Designing a small binder for a nucleotidyltransferase domain

The target is a polymerase beta nucleotidyltransferase domain-containing protein.

Target sequence: MKDDLRREIESALREENFTLVKIILFGSRARGNHTSESDWDILIVVKEQLSPVKKRDIWLKIYRALHRKFPGNSFDIIIKSEQEFESEKSVVNTISSEAMKEGILL

Starting binder: SELKEEIKEIFEAVKGLADSDFVEEFEEFYKDAKDEEEYLEALHFLRAIIRETFRELARKNKDKFDEAKKIYKESKNPVEYAKLMLELLQ

Predicted structure:
């Protein structure tokens, strides 16, 4: 499933002319203490800077793609630009820093 | 069904907070739902919309993030979750 997640996310981003930098699975599924009903906590880092409108647009497209391919799963998708991610990853208690500490690259 | 009524209740609560792009996409997603599996999938989408809306509205408020984590852990069902999140965001 993890390799399939990457393929779907990368495909959706490419269709919208975004450049995938990395995908980080974090949260309970990365720690290994999850249930079958646990969310998939996914941080997606793209090269391009994102206006709030563009972030919502690509968020919706990725969610629909994952829902279509992997029905019955609950996804918590977070999209950040590379600039946002790099600025946040060393700041305590940001999502980016938590993903760096426990995350699994997809 | 009971799940259908819960979705309706949650969605009415969300309409006042979520960006219109989310609302329109949910309506398109949900318009043809007709069985419990499709209703459950709609509920998952609605929860995701609530979480993303919270992130947009409360981006830099640490106290709201801590309370949102508590609401997520302690809520008994998605309707309760939506109502508590709406109160937090006001």
């Amino acid at each position: 499933m993890k390799d399939d997640l990457r393929r779907e996310i990368e495909s959706a981003l490419r269709e919208e002319n975004f450049t995938l930098v990395k995908i980080i699975l974090f949260g309970s599924r990365a720690r290994g203490n999850h249930t079958s009903e646990s969310d998939w906590d996914i941080l997606i880092v793209v090269k391009e800077q994102l206006s709030p409108v563009k972030k919502r647009d690509i968020w919706l497209k990725i969610y629909r793609a994952l829902h279509r391919k992997f029905p019955g799963n609950s996804f918590d998708i977070i999209i950040k630009s590379e600039q946002e991610f790099e600025s946040e990853k060393s700041v305590v208690n940001t999502i980016s820093s938590e993903a760096m500490k426990e995350g699994i690259l997809l | 069904s009971e799940l259908k009524e819960e979705i309706k209740e949650i969605f009415e609560a969300v309409k006042g907070l979520a960006d219109s792009d989310f609302v329109e996409e949910f309506e398109e997603f949900y318009k043809d739902a007709k069985d419990e599996e499709e209703y459950l999938e709609a509920l998952h989408f609605l929860r995701a919309i609530i979480r993303e809306t919270f992130r947009e509205l409360a981006r830099k408020n640490k106290d709201k993030f801590d309370e949102a984590k508590k609401i997520y852990k302690e809520s008994k069902n998605p309707v309760e979750y939506a109502k508590l999140m709406l109160e937090l965001l006001q």

Every structure and binding outcome here is a computed prediction, unsupported by experimental affinity measurements.

Trial 1. E25I replaces a binder glutamate that lies against target L60 and R64, forming a salt bridge with the arginine. After the change, predicted affinity is about the same. The binder docks differently, with I25 against target P52, V53 and R56, so new nonpolar contact may offset the lost charge pair. The starting binder remains the working design.

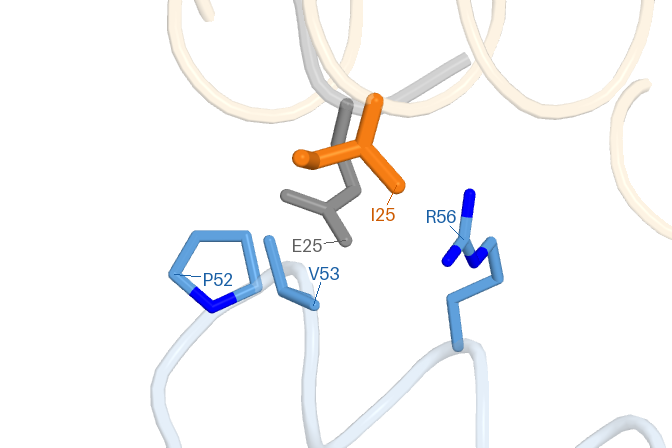
E25I with target P52, V53 and R56, the old binder laid onto the new pose; close-ups show old side chains in gray, new ones in orange and target residues in blue. Dashes in these pictures mark polar contacts in a single prediction; the text counts only contacts that most of the models share.

Trial 2. H44F/R51Q alters binder helix 3. H44 touches target S74, while R51 pairs with target D39 and D76 and hydrogen-bonds to the F75 backbone. Predicted binding moves sharply downward, and the pair is dropped. No reliable placement emerges. Both changes weaken polar chemistry facing a polar surface, but their effects cannot be separated.

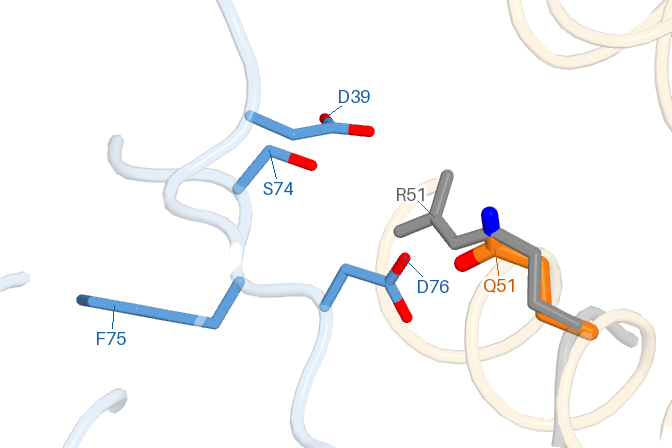
R51Q laid onto the earlier pose, with target D39, S74, F75 and D76.

Trial 3. F22K/E52F changes binder F22, which rests on target R56, W59 and L60, and binder E52, which touches W59. Predicted affinity falls relative to the working design, which stays as it is. In a different pose, K22 lies near the like-charged target K55, and F52 meets target F26, I78 and I95. Putting a positive charge in place of a ring on this basic helix is a plausible cost.

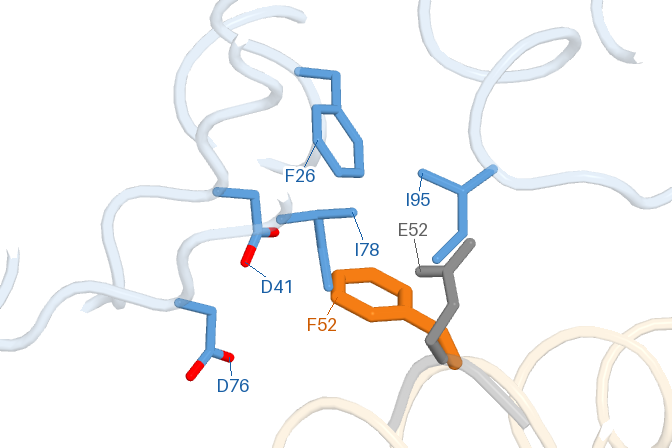
E52F with target F26, D41, D76, I78 and I95, the old binder laid onto the new pose.

Trial 4. D19R/F29Y alters the binder aspartate paired with target R56 and the phenylalanine against target H67. The calculation suggests much poorer binding, and neither change is kept. The variant cannot be placed with confidence. An arginine facing R56 could turn attraction into repulsion, though the tyrosine may also contribute.

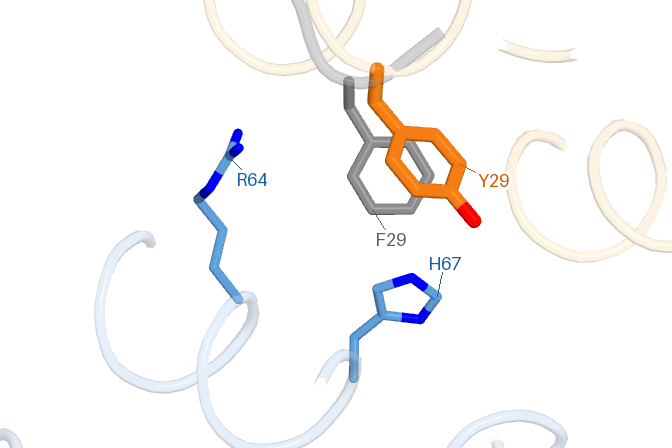
F29Y laid onto the earlier pose, with target R64 and H67.

Trial 5. F29Q, on its own, replaces the binder ring beside target H67. The predicted strength of binding shrinks, so F29 stays. Q29 hydrogen-bonds to target R64, and binder E25 gains a backbone hydrogen bond with that residue while losing its packing there. Binder H44 and I49 also leave target S74 and W59, respectively. The new polar bonds apparently do not repay the lost packing.

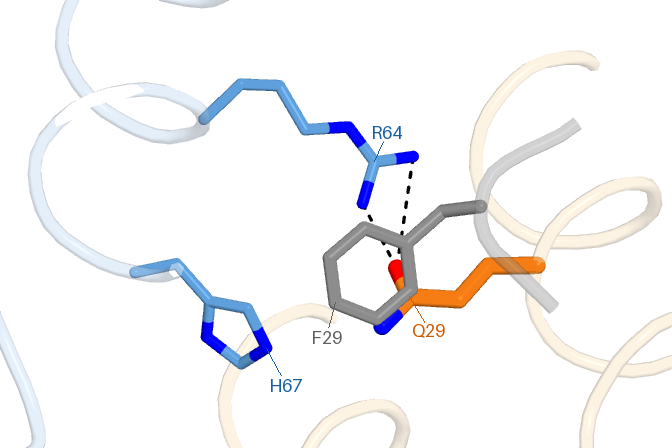
F29Q with target R64 and H67.

Trial 6. E25D shortens the binder side chain that reaches target L60 and R64. After the change, predicted affinity is far lower, and E25 is retained. No dependable pose is found. Since isoleucine was tolerated in another pose, charge alone seems an insufficient explanation: aspartate offers less reach and nonpolar surface than glutamate, and tends to destabilize helices.

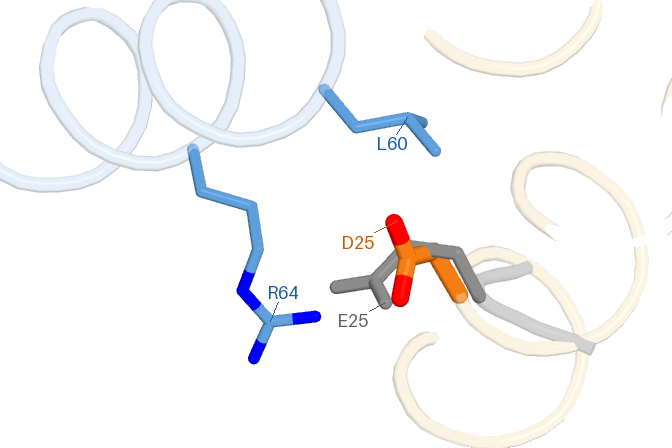
E25D laid onto the earlier pose, with target L60 and R64.

Trial 7. E52F, now alone, replaces the binder glutamate against target W59. Predicted binding moves sharply upward, and the variant becomes the working design. F52 nestles among target K55, R56 and W59, where a ring probably suits the indole and the long aliphatic stems better than a carboxylate does. Binder R47 gains a hydrogen bond to target S74, and binder E41 reaches target G72. Binder E56 switches its salt bridge from target R56 to K55, while binder R51 releases target D39. The result points to F22K as the liability in trial 3.

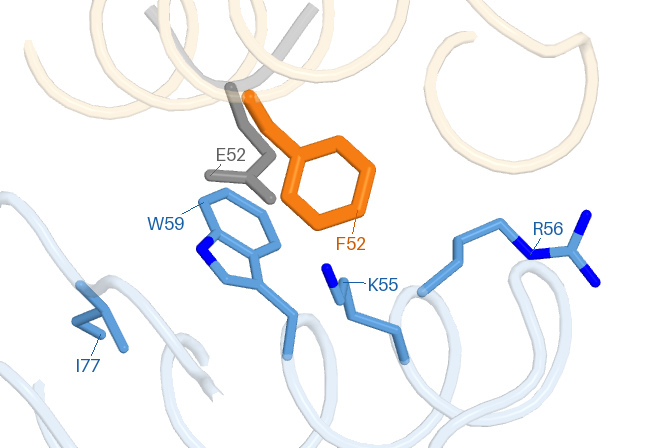
E52F with target K55, R56, W59 and I77.

Trial 8. D19W/Y72R replaces binder D19, paired with target R56, and binder Y72, hydrogen-bonded to target D39. Predicted affinity rises, and both changes are carried forward. W19 lies against R56 without the salt bridge, while R72 pairs with target D39, D41 and D76. A positive group suits that acidic cluster, and an indole can lie favorably along an arginine, so either change could contribute.

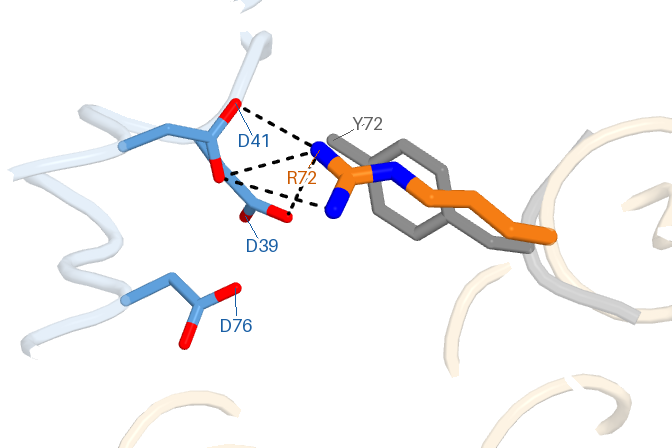
Y72R with target D39, D41 and D76.

Trial 9. F29L/R72Y changes the binder ring against target H67 and the arginine at the target's aspartate cluster. The model suggests much poorer binding, and the working design stands. L29 only grazes H67, Y72 only grazes target D39 and D41, and binder I49 loses target W59. Reduced packing and missing salt bridges probably both matter, although neither change is isolated.

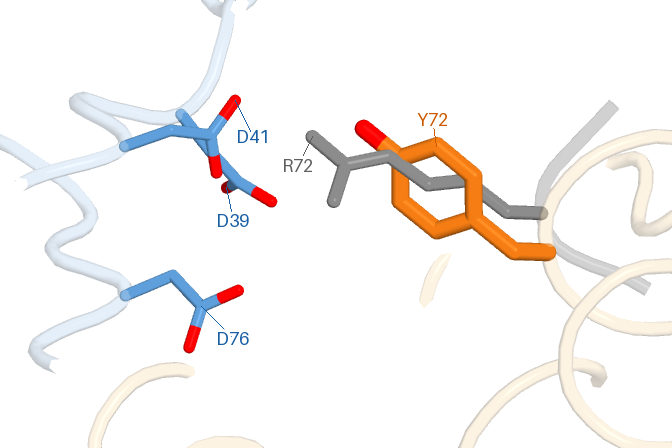
R72Y with target D39, D41 and D76.

Trial 10. R51K/K69F alters binder R51, now paired with target D39 and D76, and binder K69, which brushes target N93. The expected strength of binding shrinks greatly, and both changes are discarded. K51 preserves the salt bridges, and F69 finds no lasting partner. Binder R72 loses its bridge to D39, and binder I49 leaves target W59. These contacts do not clearly explain so large a decline.

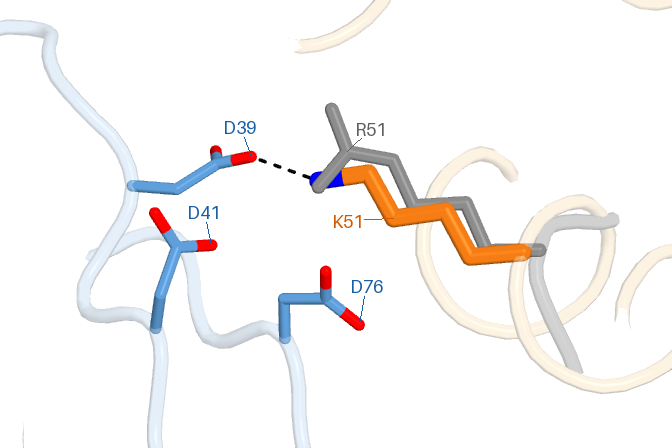
R51K with target D39, D41 and D76.

Trial 11. H44F, alone, replaces the binder histidine touching target S74. After the change, predicted affinity is far lower, so H44 remains. The pose shifts, F44 makes only glancing contact with target W59 and Y63, and binder I49 loses W59. The larger ring, unable to hydrogen-bond, seems ill suited to the polar surface around S74.

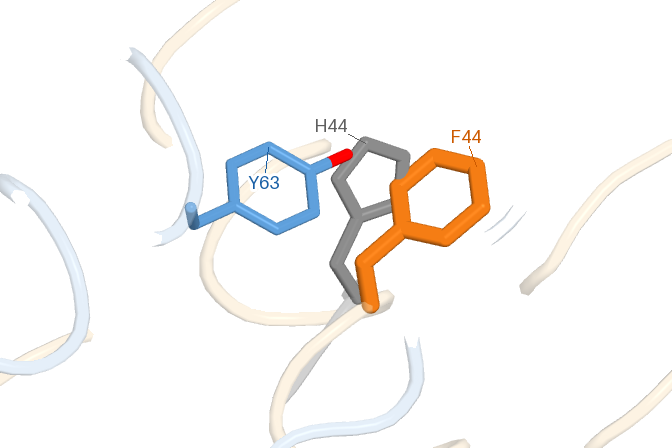
H44F with target Y63, the old binder laid onto the new pose.

Trial 12. E2A/E41H changes binder E2, which has no lasting target contact, and binder E41, which touches target H67 and hydrogen-bonds to the G72 backbone. Predicted binding moves upward, and the pair enters the working design. A2 remains free of the target, while H41 rests on target P71. Binder F29 gains target R64 and R68, and binder Y30 hydrogen-bonds to H67. In exchange, binder D21 loses its bridge to target R56, and binder F45 leaves target W59 and L60. Closer packing at this end of the site makes E41H the likelier contributor, though it is not tested alone.

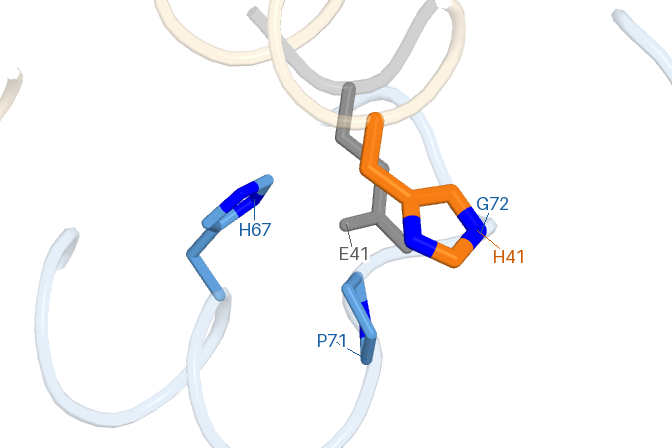
E41H with target H67, P71 and G72.

Trial 13. H44F/R51K alters binder H44, now against target G72, N73 and S74, with backbone hydrogen bonds involving target Y63 and G72. It also replaces binder R51, which engages target D76 and the F75 backbone. Predicted affinity falls steeply, and the pair is set aside. In a different pose, F44 lies on Y63 and K51 pairs with target D39, D41 and D76. The added charge pairs apparently cannot make up for the lost hydrogen bonds.

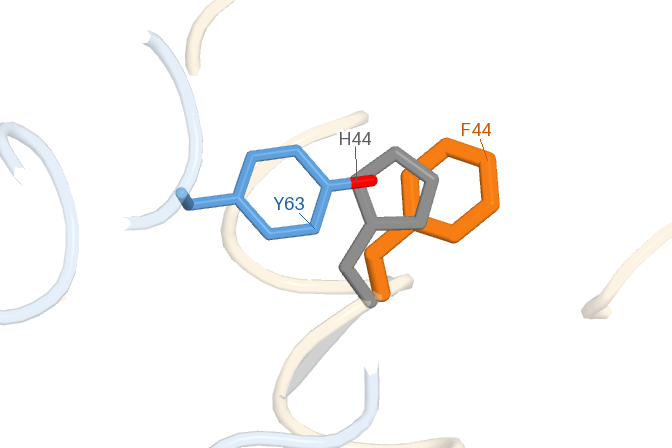
H44F with target Y63, the old binder laid onto the new pose.

Trial 14. H44F/K69F changes the binder histidine beside target G72 to S74 and a binder lysine now without a steady partner. The calculation suggests much poorer binding, leaving the working design unchanged. The pose shifts: F44 touches target S74 and F69 reaches target E98, but binder E25 and F29 lose their packing with target R64, and F29 leaves target R68. Given trial 11, H44F may be enough to account for this.

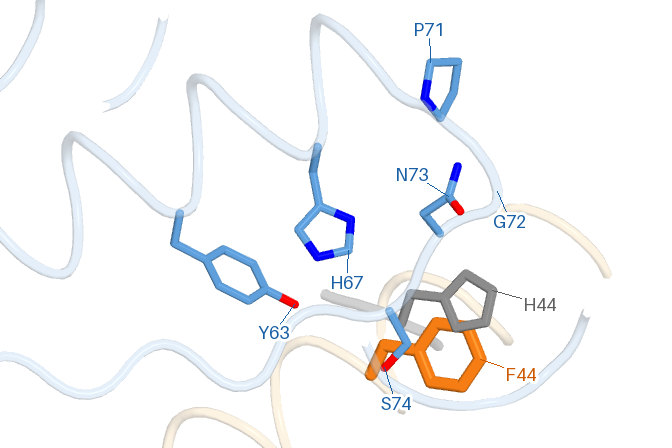
H44F with target Y63, H67, P71, G72, N73 and S74.

Trial 15. L40Q/H44F replaces binder L40, which makes no consistent target contact, and the histidine bonded to the target's G72 backbone. The predicted strength of binding shrinks greatly, and neither change is adopted. No trustworthy pose results. Losing the histidine is again a likely cause, while the effect of L40Q remains unknown.

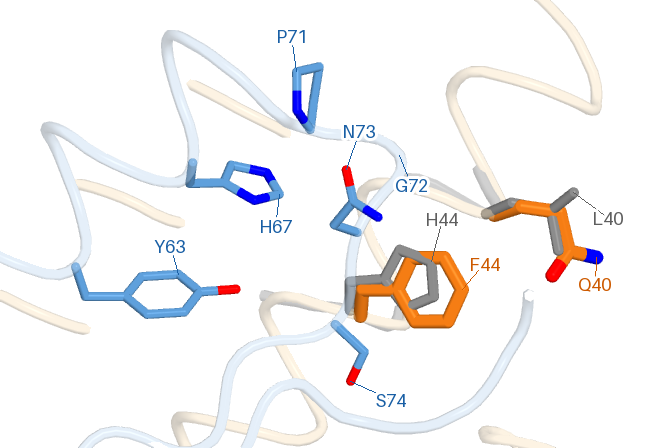
L40Q/H44F laid onto the earlier pose, with target Y63, H67, P71, G72, N73 and S74.

Trial 16. D21V/K69F replaces binder D21, now near the like-charged target D57, and the unengaged binder K69. After the changes, predicted affinity is far lower, and the working design stands. V21 contacts target R56, F69 has no steady partner, and binder H41 gains a hydrogen bond to the target's P71 backbone. Binder H44 and F45 lose packing with target G72 and H67, respectively. This loosening may outweigh the relief of repulsion, but which change causes it is unclear.

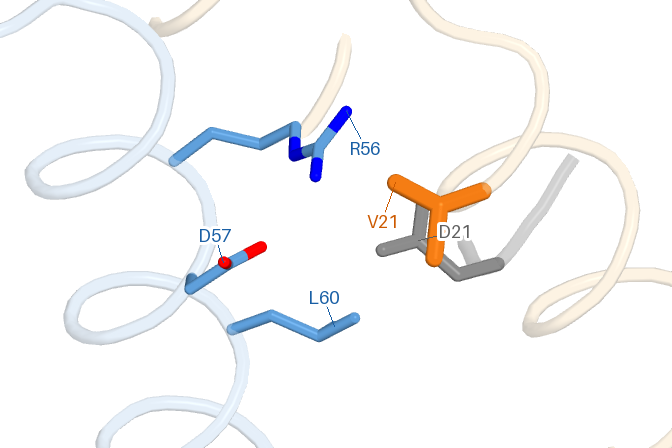
D21V with target R56, D57 and L60.

The best design overall comes from trial 12. It carries E2A/D19W/E41H/E52F/Y72R, has a confidently modelled interface, and is predicted to bind far better than the starting binder.

Final binder: SALKEEIKEIFEAVKGLAWSDFVEEFEEFYKDAKDEEEYLHALHFLRAIIRFTFRELARKNKDKFDEAKKIRKESKNPVEYAKLMLELLQ

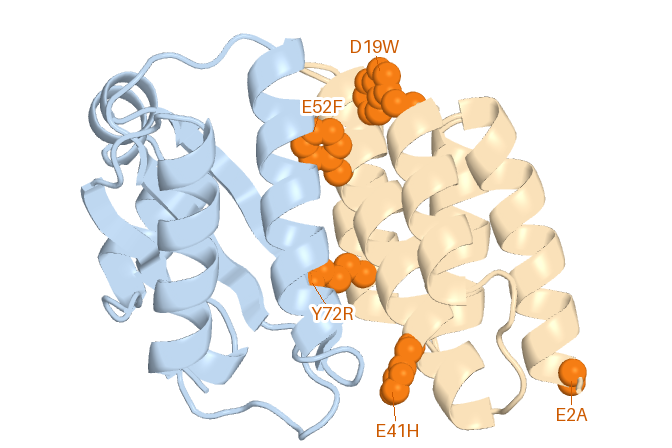
The final complex, with the target in pale blue, the binder in pale orange and side chains that differ from the start as orange spheres.

The predictions favor aromatic side chains along the target helix from K55 to R68. Binder F52 against K55, R56 and W59 is the clearest single gain. Binder F22 covers target R56, W59 and L60, F29 meets R64, H67 and R68, and F45 meets Y63 and H67. Glutamate at binder position 25 supplies both reach and charge for target R64. Binder W19 and H41 fit at the edges, although each arrives with a second change.

Beside this helix, the predictions favor polar partners: histidine at binder position 44 for target G72 to S74, and arginines at 47, 51, 55 and 72 for the cluster of target D39, D41 and D76.

The clearest changes to avoid are H44F, E25D and F29Q, each predicted to weaken binding on its own. Positive charges at binder positions 19 and 22, replacements for R51 or R72, and K69F also fare poorly, though only in combinations.